Engineer: A leucine sits in a loop just past a strand of our target, a TIGR00268 family protein from unclassified Candidatus Altiarchaeales. How does the starting minibinder meet it?

The target sequence is: MACLASRIPCGKRLTKERLDRIERAEDSIQKILDSNVVVRVRDHDRIARIECSDISLIFRNRDKIIEKLKDLGFDYVTVDLEGYRGVV

The starting binder is: ESLEEYIRSKFNVDVMKDENGKPIFLFNLDKKEDIPAKELGQEYYPDVEPEPLSDAEKEEIMLFLNEKVKSGEIKTVEDLVRLLVERFENQ

A model of the two together, with the target as the first chain:
Amino acid sequence: MACLASRIPCGKRLTKERLDRIERAEDSIQKILDSNVVVRVRDHDRIARIECSDISLIFRNRDKIIEKLKDLGFDYVTVDLEGYRGVV
Amino acid sequence: ESLEEYIRSKFNVDVMKDENGKPIFLFNLDKKEDIPAKELGQEYYPDVEPEPLSDAEKEEIMLFLNEKVKSGEIKTVEDLVRLLVERFENQ
């Protein structure tokens, strides 16, 4: 019997679900782009802000990206026009 | 109408502020719905109103940007962002 002794409280599940959503969004975009670029998704609740080292690829693939991110629960899918801002 | 609202209406570029108040320029990939100002963090207190752009200032910005499009200086989204950042920094 597999026991989940580390079962996460409801509030902690929400935090884990948020992090999982970010990771799934980034993975989905990477798969769509199929390119060697840096992608990061910033979670602003209803807004997904996509940072990418080549934002022209985001624009070319926007229909697929919109579909995937909305399926993940974002209402608005945006791209950061400064591209990839790094850690800050 | 603020500069941010004007740019949004003309170029479909939304603005939010980072924790230091620096603007972050966004393109809404799905143009079907506008992002509410509250979600962008652009709410104003009713009793304290920032100085809005005058109609003359808006016209000047549009003429500036239109000239850059016609001259070919704006060909990509990166060109637009660069010119907007330069204009904000020169205030």

Analyst: That is target Leu81, touched by binder Val13, Phe25, Phe27 and Val81. The binder's second strand runs alongside, forming backbone hydrogen bonds with target Val77, Val79 and Leu81. Every structure and outcome here comes from a prediction model, with no binding measured.

Engineer: Substitutions are in the binder, each variant judged against the baseline, the best design so far. Val13, in the first strand, rests on target Leu81. Does V13I improve recognition?

Analyst: Yes, predicted recognition improves, and V13I enters the baseline. Isoleucine keeps the same contact, and its extra carbon probably fits more snugly against the leucine.

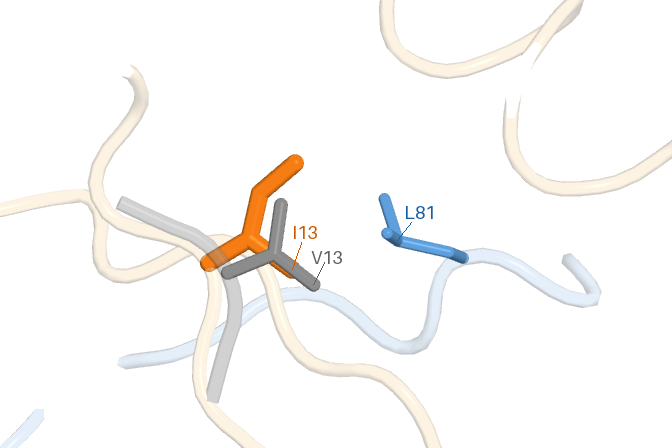
V13I beside target Leu81, with the old side chain gray, the new one orange and target residues blue. Here and below, any dashes link polar atoms that lie close in one sampled model; only those that persist from model to model count as bonds in the text.

Engineer: Binder Ile13, Phe25 and Phe27 all touch target Leu81, and Phe27 also meets target Phe59. Should I worry about I13K, F25A and F27Y together?

Analyst: Yes, predicted binding is far worse, with no reliable placement of the binder. Adding a charge, removing a ring and adding a hydroxyl could each disturb this nonpolar cluster.

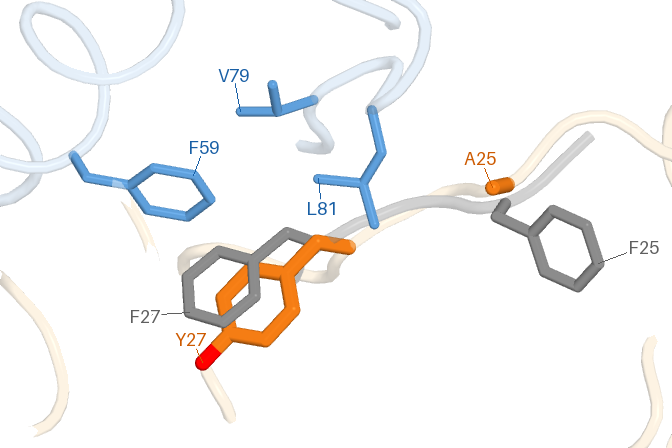
F27Y and F25A near target Phe59, Val79 and Leu81.

Engineer: Besides Phe27, take binder Leu29, against target Ile58, Phe59, Arg62, Ile66 and Val77, and binder Glu39, against target Arg46 and Ile47. I claim F27M, L29Y and E39L make a better binder. Agree?

Analyst: Disagree; it is expected to bind far worse, and its position is uncertain. Tyrosine may crowd the space leucine fills, but the three effects cannot be separated.

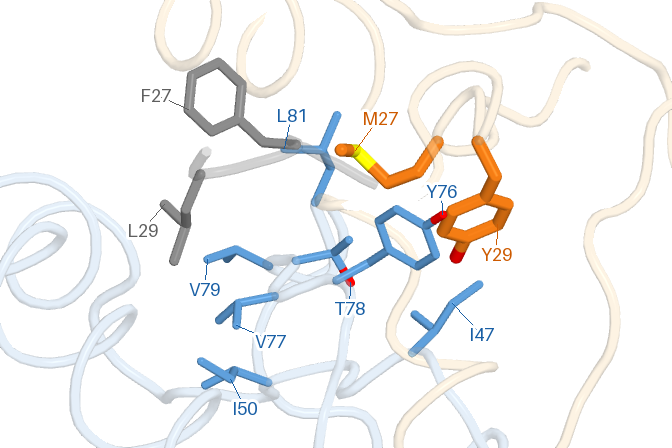
L29Y and F27M laid onto the baseline pose, near target Val77, Val79 and Leu81.

Engineer: Binder Asn28 only grazes target Val77 and Thr78. Does N28D help recognition?

Analyst: No, computed recognition falls sharply, and no convincing complex forms. Such light contacts don't explain that, though a charge beside the paired strands may be costly.

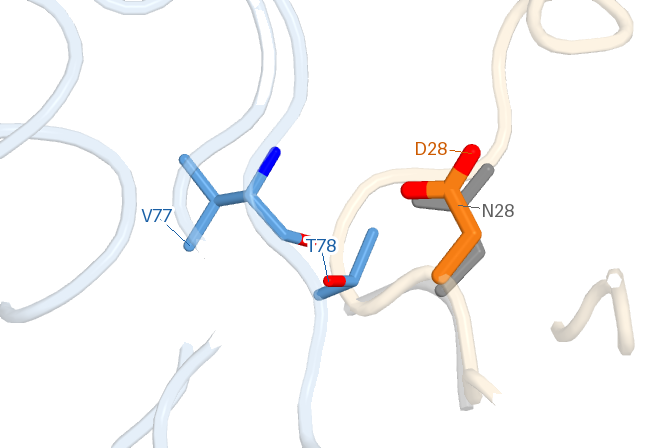
N28D beside target Val77 and Thr78.

Engineer: Binder Glu39 lies in a loop against target Arg46 and Ile47. Could E39G wreck binding?

Analyst: Yes, the prediction is much worse and leaves the docking unresolved. Glycine removes an acidic side chain from beside an arginine and may also loosen the loop.

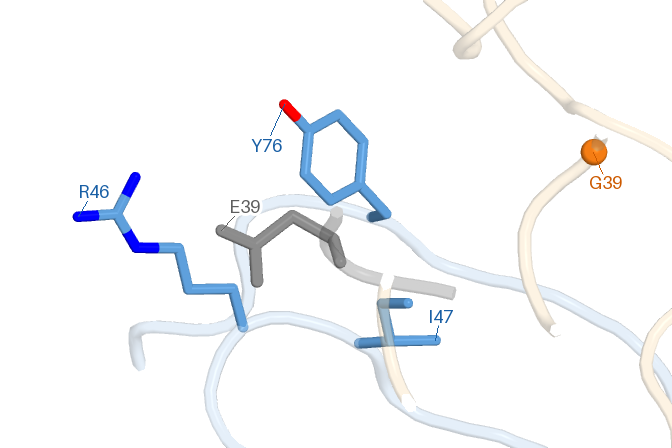
E39G laid onto the baseline pose, near target Arg46, Ile47 and Tyr76.

Engineer: Binder Ile24 leans on target Arg49 and Arg85. Suppose I say I24D binds better.

Analyst: I disagree; modelled binding is far worse, without a dependable pose. An acid looks attractive beside arginines, but isoleucine probably uses their nonpolar stretches, and target Asp80 nearby could repel it.

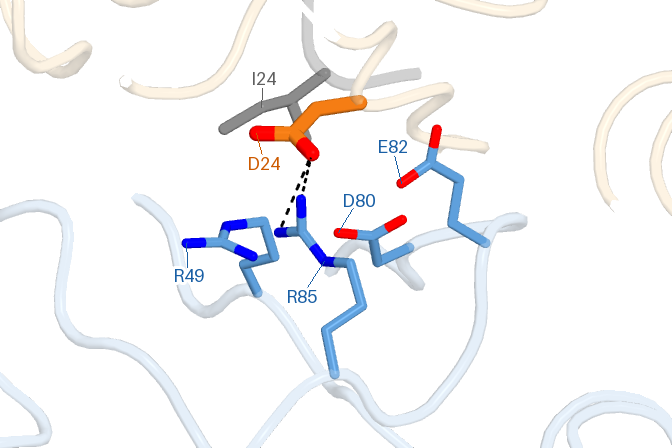
I24D among target Arg49, Asp80, Glu82 and Arg85.

Engineer: Along with Ile24, consider binder Asp30, which touches target Ile66 and forms a salt bridge with target Lys70, and binder Leu40, which brushes target Ile47. Do I24E, D30A and L40I improve recognition?

Analyst: No, predicted recognition drops steeply and the binder finds no settled position. That fits a dislike of acids at 24, although either companion substitution could contribute.

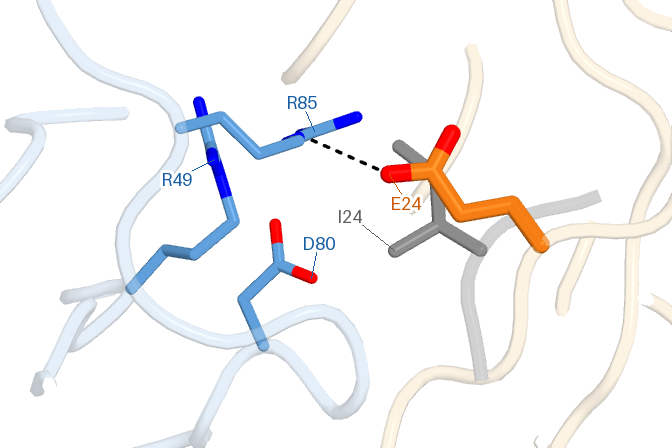
I24E near target Arg49, Asp80 and Arg85.

Engineer: Binder Leu29 fills its largely nonpolar niche, Glu33 pairs with target Lys70, and Glu78 has no steady contact. Are L29K, E33K and E78F cause for concern?

Analyst: Yes, binding is predicted to be much worse, with no trustworthy arrangement. Burying lysine at 29 is a plausible cause, but this variant doesn't isolate it.

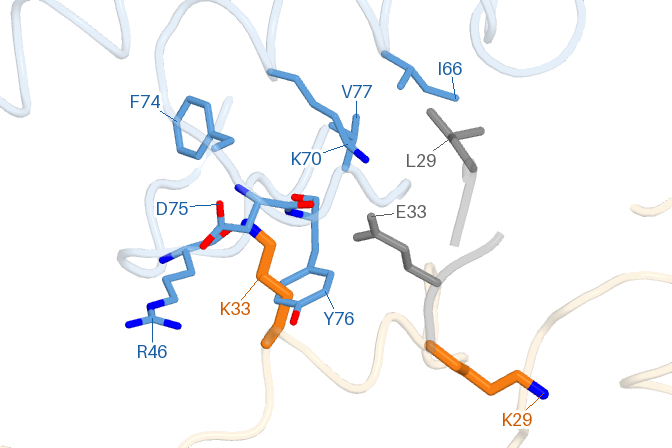
L29K and E33K laid onto the baseline pose, near target Ile66, Lys70, Tyr76 and Val77.

Engineer: Binder Phe27 spans target Phe59 and Leu81. My claim is that F27S beats the baseline.

Analyst: The prediction disagrees strongly: far worse, with no credible docking. This single substitution suggests that strand pairing needs the ring's nonpolar packing, which a small polar serine cannot supply.

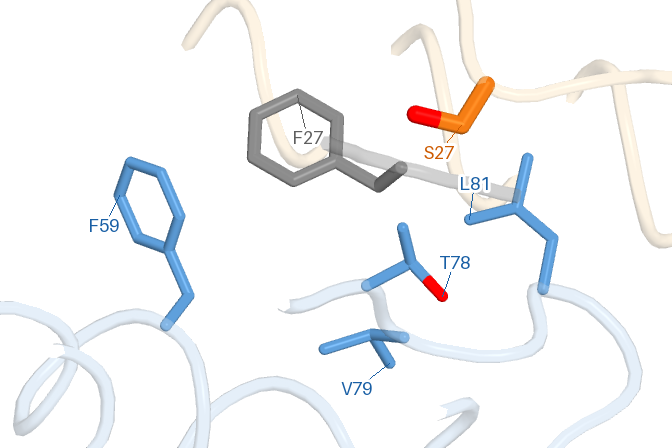
F27S laid onto the baseline pose, near target Phe59, Val79 and Leu81.

Engineer: Does L29Q, at the binder leucine lying between target Val77 and the helical residues around Ile66, give better recognition?

Analyst: No, modelled recognition worsens greatly, and the pose is indeterminate. Glutamine is similar in size, so burying its polar amide is the likely problem.

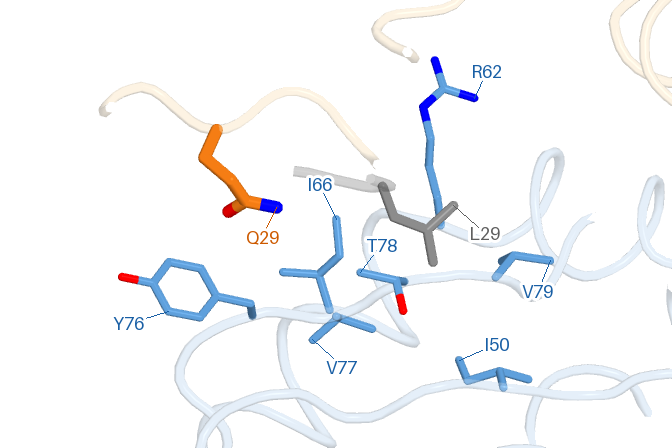
L29Q laid onto the baseline pose, near target Arg62, Ile66, Val77 and Val79.

Engineer: Binder Glu33 has that salt bridge to target Lys70, while Met62 and the binder's own Lys70, both in its second helix, lack steady contacts. Should E33K, M62L and K70R worry me?

Analyst: No, they are expected to enhance binding, and all three join the baseline. Binder Lys33 touches target Tyr76, and binder Leu62 meets target Ile55 and Phe59. Binder Arg70 hydrogen bonds to the backbone of target Glu82 and Tyr84, and binder Asn66 to that of Leu81, while Phe27 loses its Leu81 contact. The helix seems to add a second gripping surface, though no single substitution can take the credit.

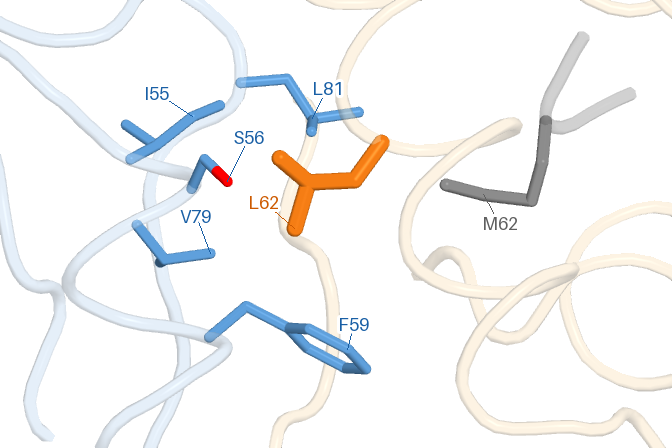
M62L, with the old binder laid onto the new pose, near target Ile55, Phe59 and Leu81.

Engineer: Binder Leu26 covers target Arg49 and Thr78. Would you agree that L26S binds better?

Analyst: No, it is predicted to bind worse, so Leu26 stays. Serine still touches Thr78 but no longer reaches Arg49. Binder Leu29 gains target Val79, apparently too little to repay the lost packing.

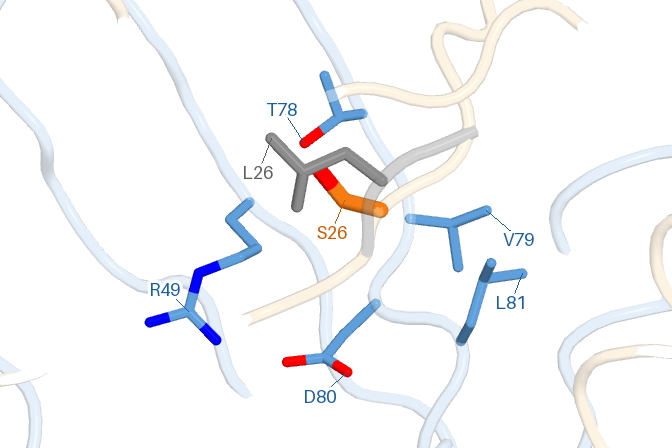
L26S near target Arg49, Thr78 and Asp80.

Engineer: Binder Phe25 touches target Leu81, Phe27 touches target Phe59, and Asp30 meets target Ile66 and Lys70. Do F25I, F27W and D30L improve recognition?

Analyst: No, computed recognition is far worse, and the binder shifts. Ile25 keeps Leu81, Trp27 adds packing on target Val79 and Leu81, and Leu30 trades the salt bridge for target Tyr76. However, binder Ile13, Leu29 and Lys33 lose Leu81, Phe59 and Tyr76 respectively. The added bulk may displace its neighbours, though the blame cannot be assigned.

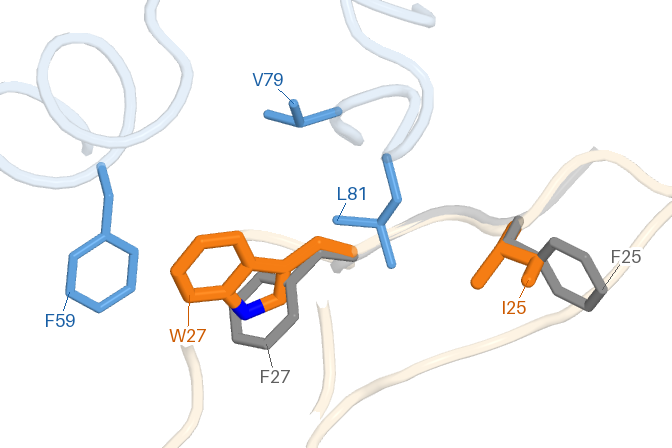
F27W and F25I near target Phe59, Val79 and Leu81.

Engineer: Binder Asp55, in the second helix, forms a salt bridge with target Arg62. Is D55E a risk?

Analyst: Yes, binding is predicted to worsen. The bridge survives, but binder Arg70 loses its hydrogen bond to target Tyr84. Perhaps the longer acid nudges the helix; the local contact doesn't explain it.

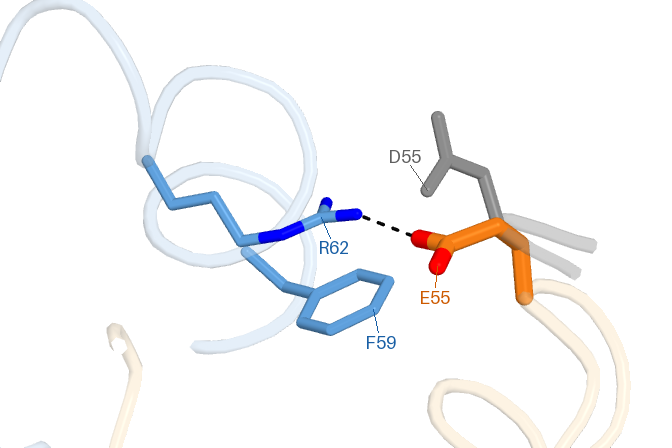
D55E near target Phe59 and Arg62.

Engineer: Binder Asp30 sits against target Ile66 and Lys70. I propose that D30K binds better.

Analyst: I disagree; expected binding is far worse, with no clear placement. Lysine puts a positive charge beside the target's lysine, probably turning attraction into repulsion.

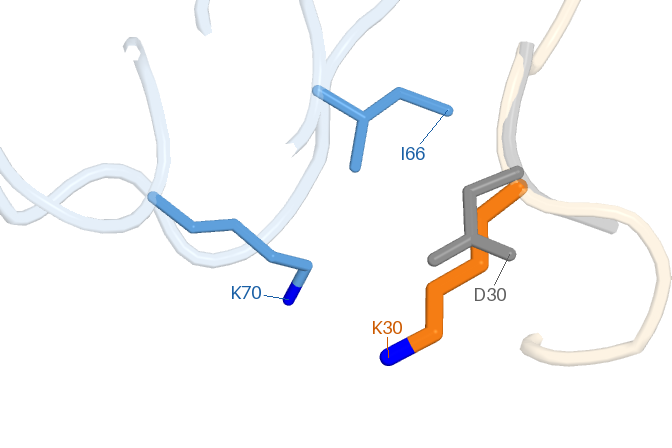
D30K beside target Ile66 and Lys70.

Engineer: Binder Phe25 both packs against target Leu81 and bonds to its backbone. Does F25L sharpen recognition?

Analyst: No, predicted recognition worsens. Both interactions persist, and binder Phe27 regains Leu81, so the contacts offer little explanation. The broader ring may simply fill the space better.

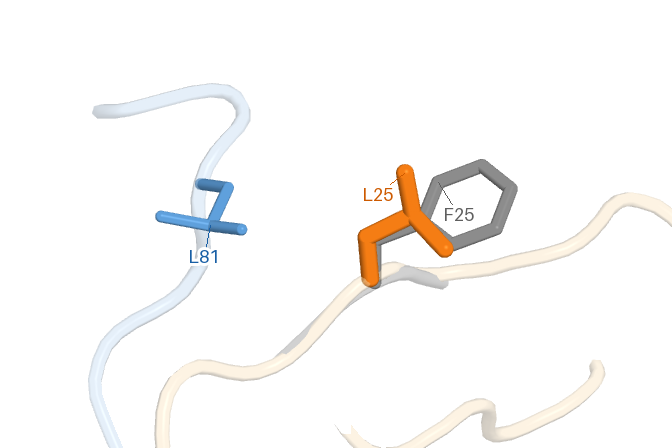
F25L beside target Leu81.

Engineer: Binder Met16 touches target His44, Phe27 touches target Phe59, and Asn66 meets target Ile55 and the Leu81 backbone. Might M16I, F27T and N66Y spoil binding?

Analyst: Yes, the modelled loss is large, and no reliable complex emerges. Threonine removes the ring at 27, as serine does, and tyrosine may not preserve asparagine's hydrogen bond, but their shares are unknown.

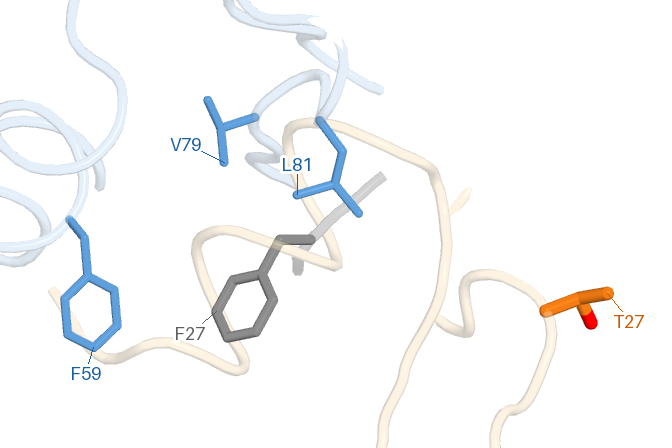
F27T laid onto the baseline pose, near target Phe59, Val79 and Leu81.

Engineer: Take binder Asp30 again, with its target Ile66 contact and Lys70 salt bridge. I claim D30Y binds better.

Analyst: Agreed, it is predicted to bind better and becomes the baseline. Tyr30 lies against target Ile66, Lys70, Asp75 and Val77, and gains a backbone hydrogen bond to Val77. Binder Phe27 recovers Leu81, Lys31 reaches Tyr76, and Leu29 exchanges Phe59 and Thr78 for Val79. The salt bridge is therefore dispensable: a broad, uncharged ring appears to compensate through packing and firmer strand pairing.

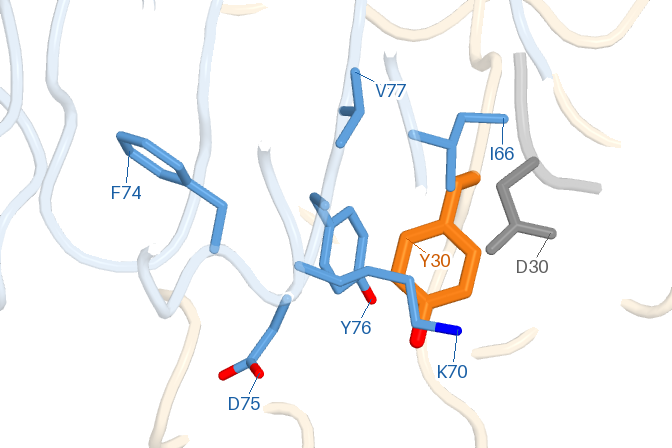
D30Y among target Ile66, Lys70, Asp75 and Val77.

Engineer: Binder Lys58 rests on target Phe59. Does K58R improve recognition?

Analyst: No, predicted recognition is about the same, so Lys58 stays. Arginine keeps Phe59 but brings its charge near target Arg62, and binder Glu39 loses a salt bridge to target Arg46. Either long side chain seems able to cover the ring.

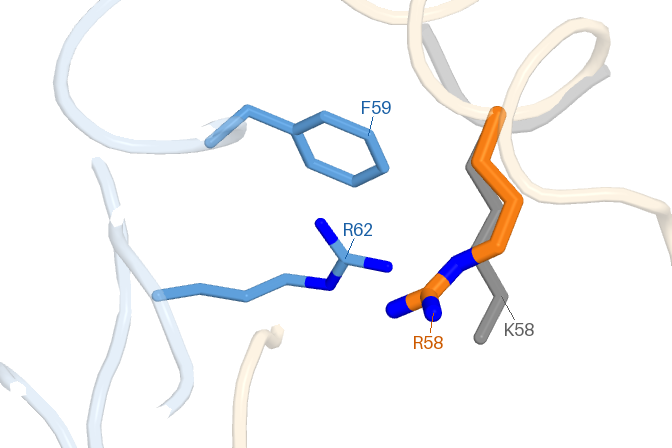
K58R near target Phe59 and Arg62.

Engineer: Which design is best overall?

Analyst: The one carrying V13I, D30Y, E33K, M62L and K70R. It is predicted to be far better than the start, with a confidently modelled interface.

Its sequence is: ESLEEYIRSKFNIDVMKDENGKPIFLFNLYKKKDIPAKELGQEYYPDVEPEPLSDAEKEEILLFLNEKVRSGEIKTVEDLVRLLVERFENQ

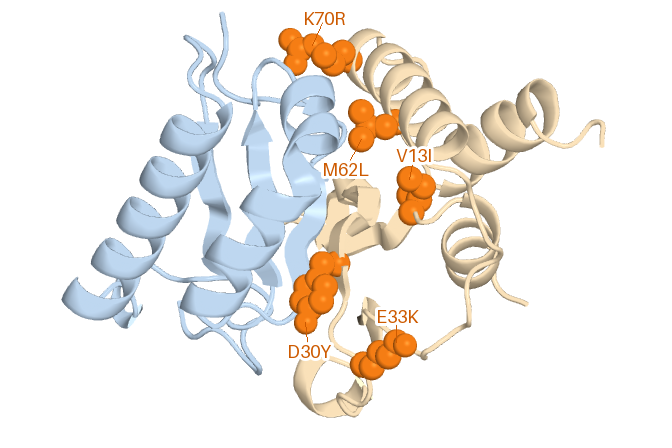
The whole final complex, with the target pale blue, the binder pale orange and side chains that differ from the start as orange spheres.

Engineer: So what does this target want from a binder?

Analyst: The predictions favor a strand paired with target Val77, Val79 and Leu81, supported by well-fitted nonpolar side chains. On the binder, that means Ile13 and Phe25 against target Leu81, Phe27 across Phe59 and Leu81, Leu29 against Ile66 and Val77, and Tyr30 along Ile66 and Lys70. Ile24 and Leu26 suit target Arg49, despite its charge.

They also favor a helix offering Leu62 to target Ile55 and Phe59, with Asn66 and Arg70 bonding to the backbone of the target's Leu81 loop, though the evidence for that comes from combined substitutions. Binder Asp55 and Glu39 supply acids for target Arg62 and Arg46.

The predictions argue against small or polar replacements at binder positions 26, 27 and 29, acids at 24 or 28, lysine at 30 and glycine at 39. Even conservative substitutions such as F25L and D55E are predicted to weaken binding, so shape appears to matter as well as chemistry.